Study questions: a minibinder against a DUF2384 domain-containing protein

How does one small protein surface suit a site that is greasy in one place and polar in the next? That is the problem posed by the target, a DUF2384 domain-containing protein from Actinomycetota. Its site offers nonpolar side chains, a few charged ones, and stretches of backbone that can still form hydrogen bonds. The binder is a minibinder of 67 residues. The structures here are computed, and every verdict on binding comes from a predicted interface score; nothing is measured.

Target sequence: MASPATAFGSITETDVRRGVPVTSVSAAAAALQLPVAEVLEWLSISPRTWVRRKQQGVLDVLEGDRVARLHRLVRRAQAILGGVAEGRTWLTTPQHALHRRTPLAVAATEVGADAVFQLLGRIEHGVFS

Starting binder sequence: QETEATREALRKLRRIARGRPFREADPDEKRAFLMAFAGYLRRKGLSSPALERELRRLRAEVAREEQ

On the target, the nonpolar part of the site includes I80, L81, W90, L119, I123, V127 and F128. Nearby lie the charged E86 and R122, and a loop holding Q95 and H96. In the starting model, the binder's helix 3 does most of the work, with F33 against the target's G126 and F128, M35 against L81 and E86, and D28 hydrogen-bonded to the backbone of H96. Each question below changes the working design, meaning the best one so far. A substitution is carried forward only if the design is predicted to improve.

The first design carries E29L. E29 sits on the binder's helix 3, where its charged side chain rests against the target's F128. Is E29L a favourable change for binding the target?

Prediction: Yes, favourable; the design is expected to bind better, and L29 joins the working design. L29 touches the target's I123 as well as F128, and the binder's D28 gains a hydrogen bond to H96. A likely reason is that a nonpolar side chain suits these nonpolar neighbours better than a charged one.

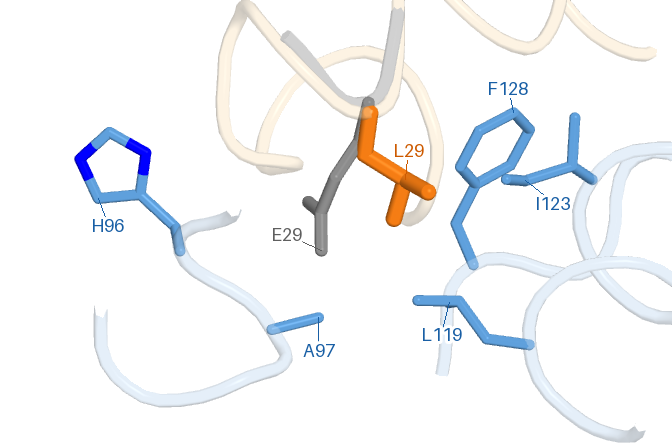
Close-up of E29L near the target's H96, A97, L119, I123 and F128, with the old side chain gray, the new one orange and the target's residues blue. In every panel, a dashed line is a polar contact in that particular model; the text goes by what most predictions agree on, which may be fewer bonds.

The next design carries E8A and K12R together. Both positions are on the binder's helix 1, and neither old side chain has a steady contact with the target. Statement: this pair would impair recognition of the target. True?

Prediction: Not true; recognition is expected to improve, and both substitutions are kept. The binder shifts in its modelled pose. R12 now hydrogen-bonds to the backbone of the target's V127, I16 reaches V127, and F33 reaches I123, while F22, A25 and L29 let go of F128. A8 still touches nothing steadily. The new hydrogen bond may help, but the pair is not separated here.

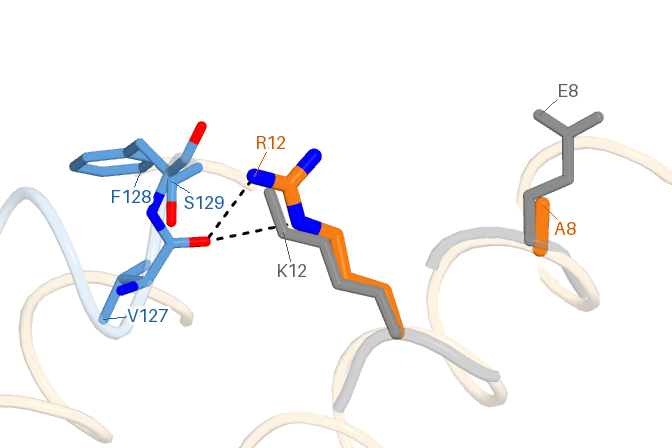
Close-up of K12R and E8A near the target's V127, F128 and S129, with the old binder laid onto the new pose.

Now A32L and F37Y, both on the binder's helix 3. A32 lies against the target's I123, and F37 against V127. Good idea or bad idea for binding?

Prediction: Bad idea; binding is expected to drop sharply, and the working design stays as it was. L32 does meet more of the target, touching L81, W90, L119 and I123, but Y37 has no steady contact and the whole pose shifts. R12 also loses its hydrogen bond to V127. The larger side chain at 32 may force the shift, though the polar hydroxyl at 37 could share the blame.

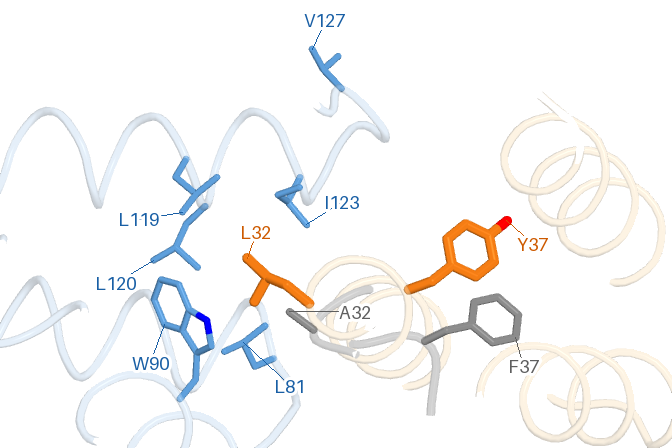
Close-up of A32L and F37Y near the target's L81, W90, L119, L120, I123 and V127.

This design carries Y40M. Y40, further along the binder's helix 3, lies against the target's F128. Is Y40M a favourable change for binding the target?

Prediction: Neutral, neither favourable nor harmful; the working design keeps Y40. M40 has no steady contact, yet the pose adjusts so that the binder's I16 and P21 both meet F128, and R12 hydrogen-bonds to the backbone of H125 instead of V127. Those new contacts may make up for the lost one.

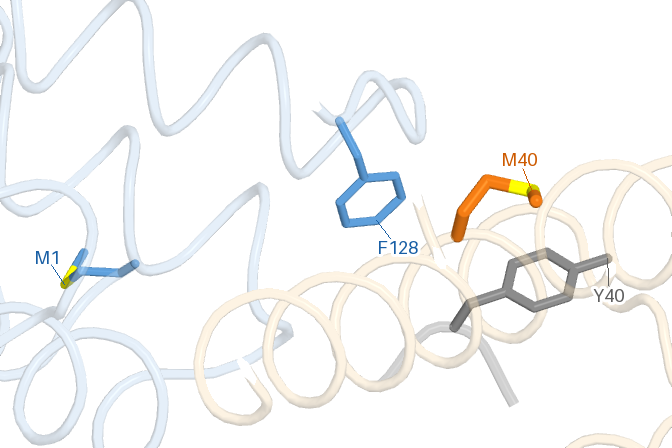
Close-up of Y40M near the target's M1 and F128.

Next come I16L and D28Y. On the binder's helix 1, I16 touches the target's V127. At the start of helix 3, D28 rests on Q95 and hydrogen-bonds to H96, including its backbone. Statement: this pair would impair recognition of the target. True?

Prediction: True, recognition is expected to be impaired, and badly; neither substitution is kept. L16 finds G126 and F128, but Y28 has no steady contact, so the links to Q95 and H96 vanish. R12 also loses its hydrogen bond to V127. Losing the polar contacts at 28 is a plausible cause, but the design does not show how much I16L contributes.

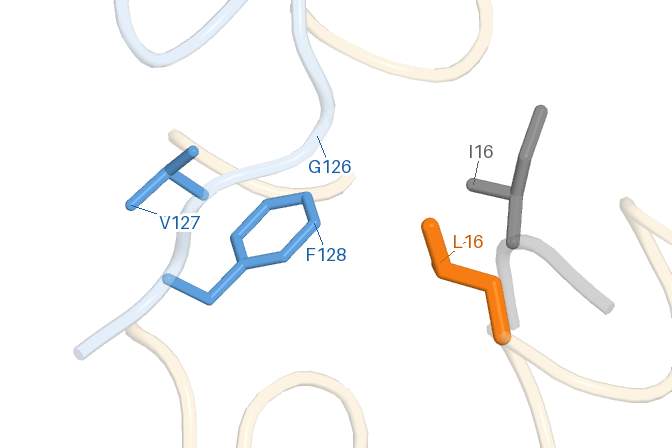
Close-up of I16L near the target's G126, V127 and F128.

Consider E66S. E66 is on the binder's helix 4, at the margin of the interface, where it only grazes the target's H96. Good idea or bad idea for binding?

Prediction: Neither, really; binding is expected to hold steady, and E66 stays. S66 has no steady contact with the target, while the binder's R43 picks up a hydrogen bond to the backbone of A79. With so little contact to lose, a small effect is unsurprising.

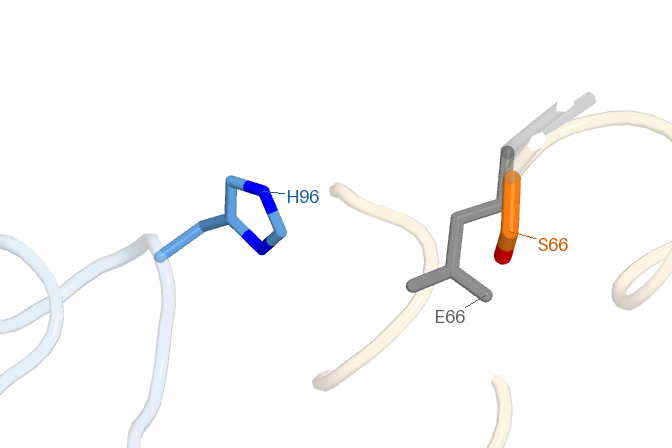
Close-up of E66S near the target's H96.

This design pairs L29I with F33R on the binder's helix 3. L29 touches the target's I123, and F33 lies against R122, I123, G126 and V127. Are the two together a favourable change for binding the target?

Prediction: No, unfavourable, by a wide margin; the working design is unchanged. I29 moves to L119. R33 still touches I123, G126 and V127 and hydrogen-bonds to the backbone of R122. One likely problem is that R33 brings a positive charge close to the target's own positively charged R122, but L29I is not tested apart from it.

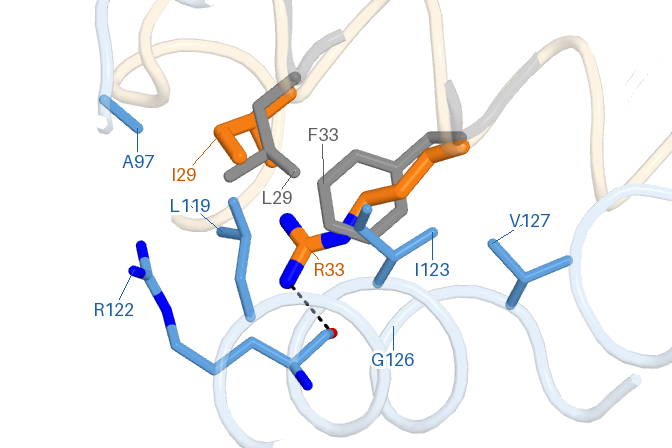
Close-up of F33R and L29I near the target's A97, L119, R122, I123, G126 and V127.

Position 33 returns, this time with F33W alone. As before, F33 lies against the target's R122, I123, G126 and V127. Statement: F33W would impair recognition of the target. True?

Prediction: True, recognition is expected to be strongly impaired, and F33 stays. The contacts hardly announce it: W33 still touches I123, G126 and V127, and adds hydrogen bonds to the backbone of R122 and I123. The binder's D28 does lose its hydrogen bond to H96. Tryptophan is larger than phenylalanine, so crowding is possible, but the contacts alone do not settle the matter.

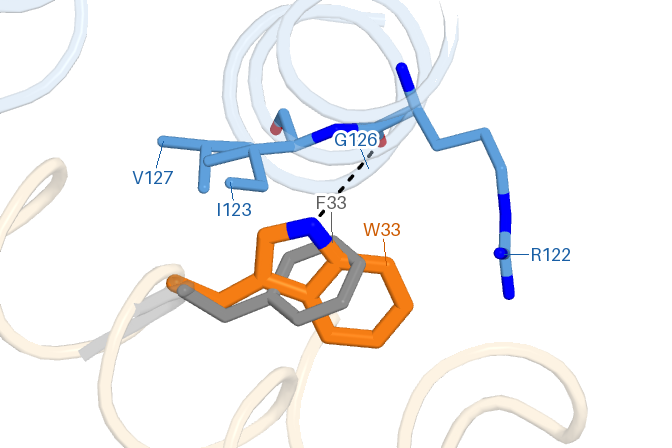
Close-up of F33W near the target's R122, I123, G126 and V127.

Now L29K with A36F, again on the binder's helix 3. L29 touches the target's I123, and the small A36 sits against L81 and V127. Good idea or bad idea for binding?

Prediction: Bad idea; binding is expected to fall a long way, and neither substitution is kept. The model does not settle on a trustworthy placement for this binder, so there are no new contacts to interpret. K29 puts a charge where a nonpolar side chain met I123, and F36 is much bulkier than alanine; either could be at fault.

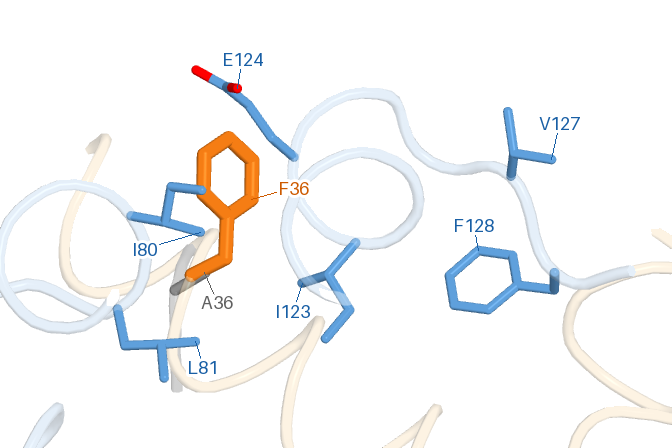
Close-up of A36F near the target's I80, L81, I123, E124, V127 and F128.

The next design carries F33M and M35T. On the binder's helix 3, F33 touches the target's R122, I123, G126 and V127, while M35 touches L81 and E86. Are the two together a favourable change for binding the target?

Prediction: Yes, favourable; the design is expected to bind better, and both substitutions join the working design. M33 keeps I123 and V127, and T35 keeps L81 and E86. Elsewhere on the binder, P21 reaches G126 and L29 reaches R122, though A36 loses L81. Methionine is nonpolar and flexible, which may suit this spot, but the gain belongs to the pair.

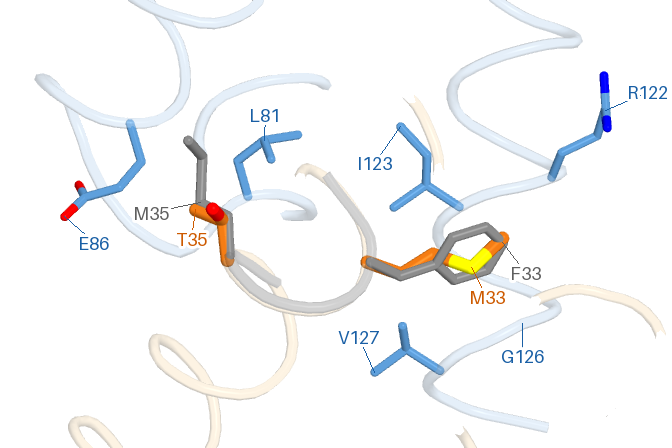
Close-up of F33M and M35T near the target's L81, E86, R122, I123, G126 and V127.

I16D and A36M come together in this design. The binder's I16, on helix 1, touches the target's V127; A36, on helix 3, touches V127 and F128. Statement: this pair would impair recognition of the target. True?

Prediction: True, recognition is expected to suffer heavily, and the working design stands. D16 touches V127 and F128 and hydrogen-bonds to the backbone of F128. M36 spreads over I80, I123, E124 and F128. More contact does not rescue the design. A charge among nonpolar side chains is one likely cost, and the added bulk at 36 is another; this pair cannot divide them.

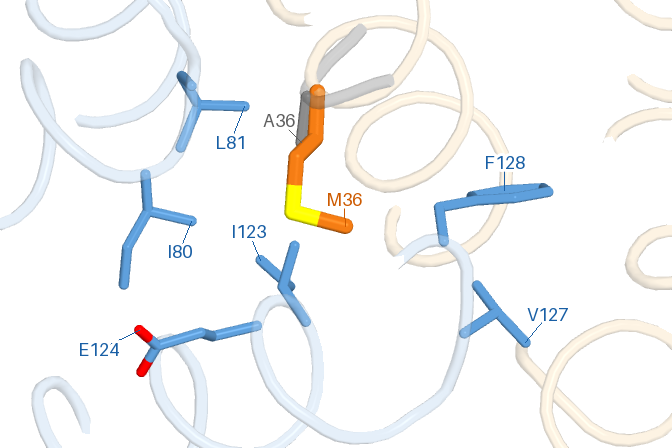
Close-up of A36M near the target's I80, L81, I123, E124, V127 and F128.

Next, P21A and A32P. P21, on the binder's helix 2, touches the target's H125 and G126. A32, on helix 3, touches I123. Good idea or bad idea for binding?

Prediction: Bad idea; binding is expected to drop steeply, and neither is carried forward. A21 has no steady contact, while P32 touches W90 as well as I123. The binder's D26 also loses H96. Proline fits poorly within most helices, so A32P is a reasonable suspect, but the loss of P21's contacts may matter too.

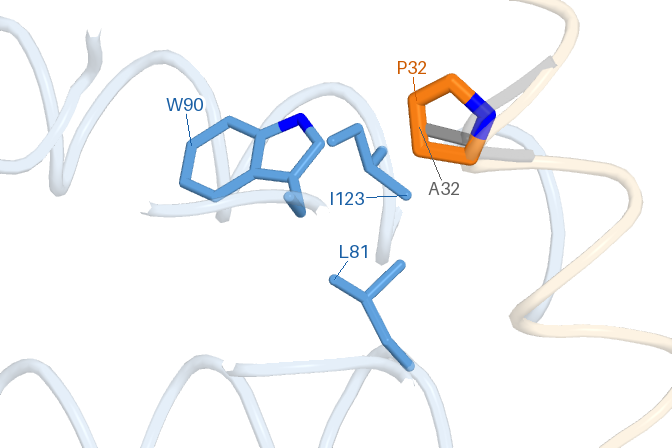
Close-up of A32P near the target's L81, W90 and I123.

This design carries R12M. R12, on the binder's helix 1, hydrogen-bonds to the backbone of the target's V127. Is R12M a favourable change for binding the target?

Prediction: Neutral, neither favourable nor harmful; R12 stays in the working design. M12 gives up the hydrogen bond and only skims V127 and F128. The bond therefore seems to add little to the prediction, or the nonpolar methionine makes up for it beside these nonpolar residues.

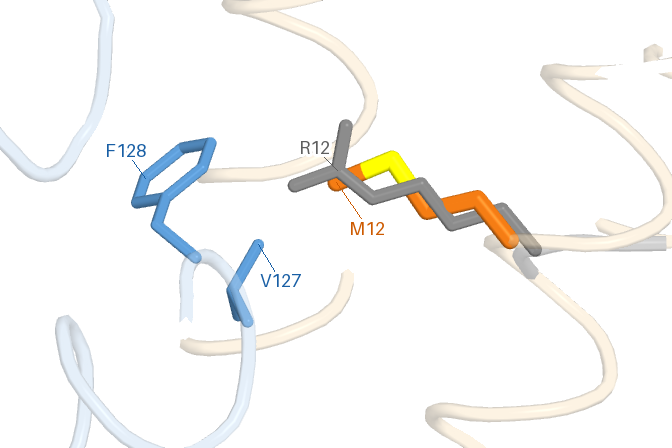
Close-up of R12M near the target's V127 and F128.

A36F now appears by itself. A36, on the binder's helix 3, touches the target's V127 and F128. Statement: A36F would impair recognition of the target. True?

Prediction: True, recognition is expected to be severely impaired, and A36 stays. F36 reaches more of the target, adding I80, I123 and E124. Meanwhile the binder's D28 loses Q95, T35 loses E86, and R42 loses its salt bridge with E86. The large ring probably takes more room than this spot allows, at the expense of its neighbours.

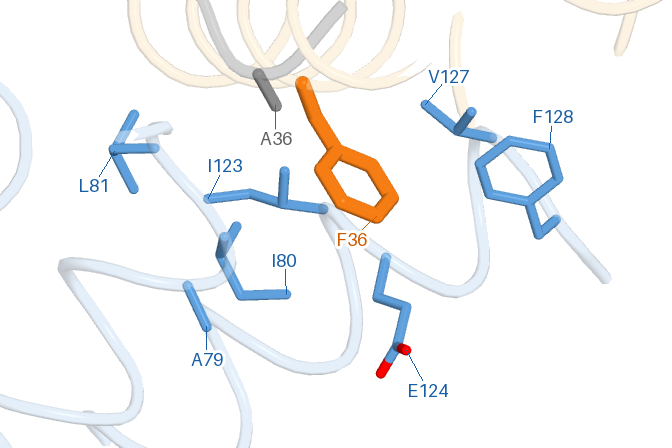
Close-up of A36F near the target's A79, I80, L81, I123, E124, V127 and F128.

Consider R42G with R43K, towards the end of the binder's helix 3. R42 hydrogen-bonds to the backbone of the target's G82 and forms a salt bridge with E86. R43 makes only faint contact with A79, G82 and F128. Good idea or bad idea for binding?

Prediction: Neither, really; binding is expected to hold steady, and both arginines stay. Neither G42 nor K43 has a steady contact with the target. Glycine has no side chain to replace the salt bridge, so that bond appears to count for little in the prediction, though the contacts do not explain why.

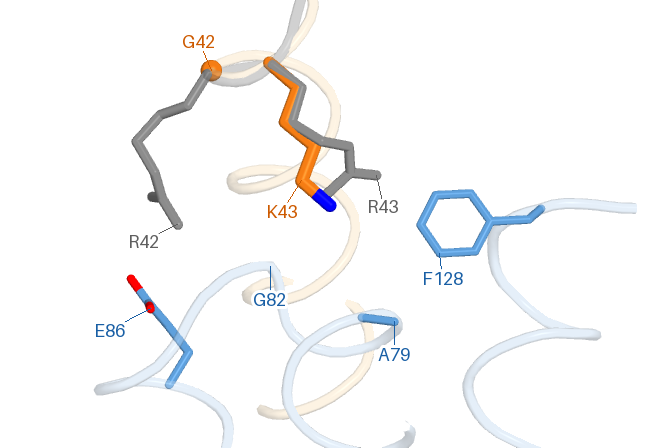
Close-up of R43K and R42G near the target's A79, G82, E86 and F128.

This design carries D28N. D28, on the binder's helix 3, rests on the target's Q95 and hydrogen-bonds to the backbone of H96. Is D28N a favourable change for binding the target?

Prediction: Neutral, neither favourable nor harmful; D28 is retained. N28 makes the same contacts, resting on Q95 and hydrogen-bonding to the backbone of H96. Asparagine is close to aspartate in size and is also polar, so the negative charge itself seems unnecessary here.

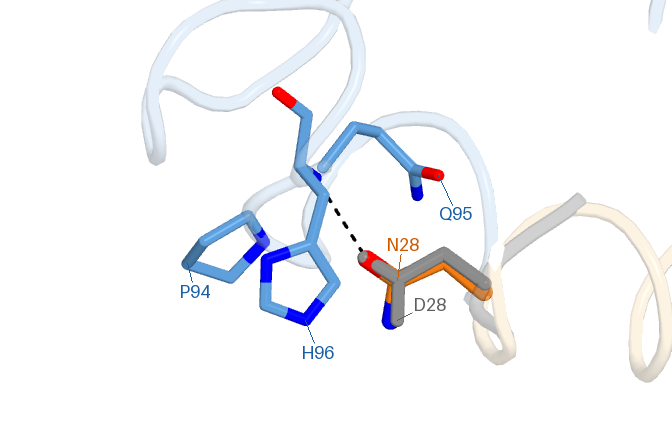
Close-up of D28N near the target's P94, Q95 and H96.

Now A36Y and E66T. The binder's A36, on helix 3, touches the target's V127 and F128; E66, on helix 4, has no steady contact in the working design. Statement: this pair would impair recognition of the target. True?

Prediction: True, recognition is expected to be impaired by a wide margin, and neither substitution is kept. Y36 touches I80, I123, E124, V127 and F128, while T66 touches nothing steadily. The binder's T35 and R42 both lose E86. The bulky ring at 36 is the likelier cause, since E66S has little predicted effect, but the pair is not split.

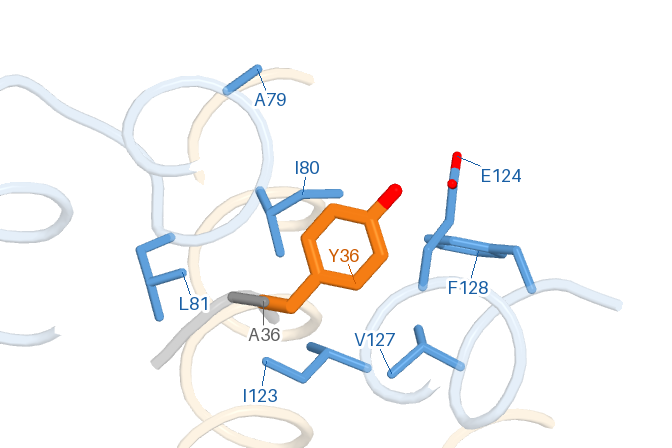
Close-up of A36Y near the target's A79, I80, L81, I123, E124, V127 and F128.

A gentler enlargement at the same position is A36V. A36 still touches the target's V127 and F128. Good idea or bad idea for binding?

Prediction: Bad idea; binding is again expected to drop sharply, and A36 stays. V36 keeps V127 and F128 and adds I80 and L81, so the contacts themselves look no poorer. Valine is only modestly larger than alanine, which suggests that there is very little spare room here.

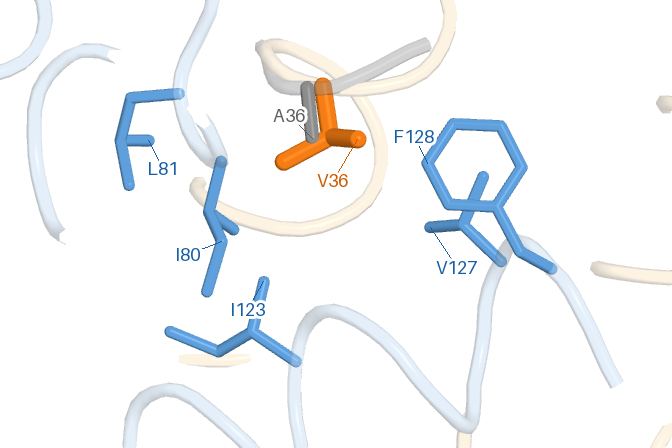
Close-up of A36V near the target's I80, L81, I123, V127 and F128.

The last design carries Y40F. Y40, on the binder's helix 3, lies against the target's F128. Is Y40F a favourable change for binding the target?

Prediction: Neutral, neither favourable nor harmful; the working design keeps Y40. F40 stays against F128. The only group removed is tyrosine's hydroxyl, which therefore seems to matter little.

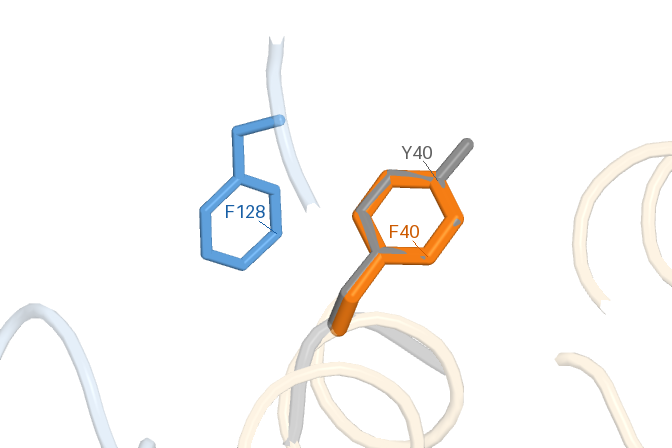
Close-up of Y40F near the target's F128.

The best design overall is thus the starting binder with E8A, K12R, E29L, F33M and M35T. It is predicted to bind far better than the start, and its modelled interface is a confident one.

Final binder sequence: QETEATRAALRRLRRIARGRPFREADPDLKRAMLTAFAGYLRRKGLSSPALERELRRLRAEVAREEQ

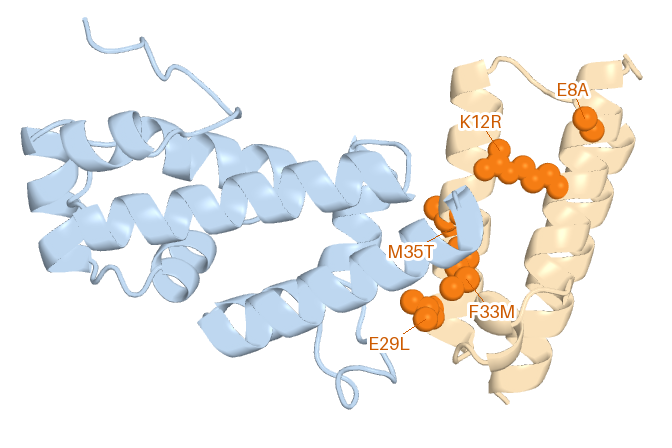
The whole final complex, with the target pale blue, the binder pale orange, and the side chains that differ from the start shown as orange spheres.

What does this target want from a binder? The predictions favor a nonpolar face on helix 3, set against the target's L119, I123, V127 and F128. At 29, leucine is favored over glutamate; isoleucine and lysine appear only in pairs that fare badly. At 33, methionine is favored when it arrives with M35T, tryptophan alone is strongly disfavored, and arginine fails in a pair. Position 35 can be threonine, which keeps the contacts with L81 and E86.

Position 36 gives the clearest lesson: keep alanine. Valine and phenylalanine each do much worse alone, and methionine, tyrosine and phenylalanine do so in pairs, even where the model shows added contacts. Touching more of the target is not the same as suiting it. Alanine also looks the safer choice at 32, although leucine and proline are tried only alongside other substitutions. The same doubt covers isoleucine at 16, proline at 21 and phenylalanine at 37: their replacements fail, but never alone.

At the polar edge, a small polar side chain at 28, aspartate or asparagine, suits Q95 and the backbone of H96; tyrosine there belongs to a failing pair. Other positions look forgiving. R12 can become methionine, Y40 can become phenylalanine or methionine, E66 can become serine, and R42 and R43 can change together, all with little predicted effect. What the predictions advise against is bulk at 36 and tryptophan at 33, and, more tentatively, charge at 16, 29 or 33.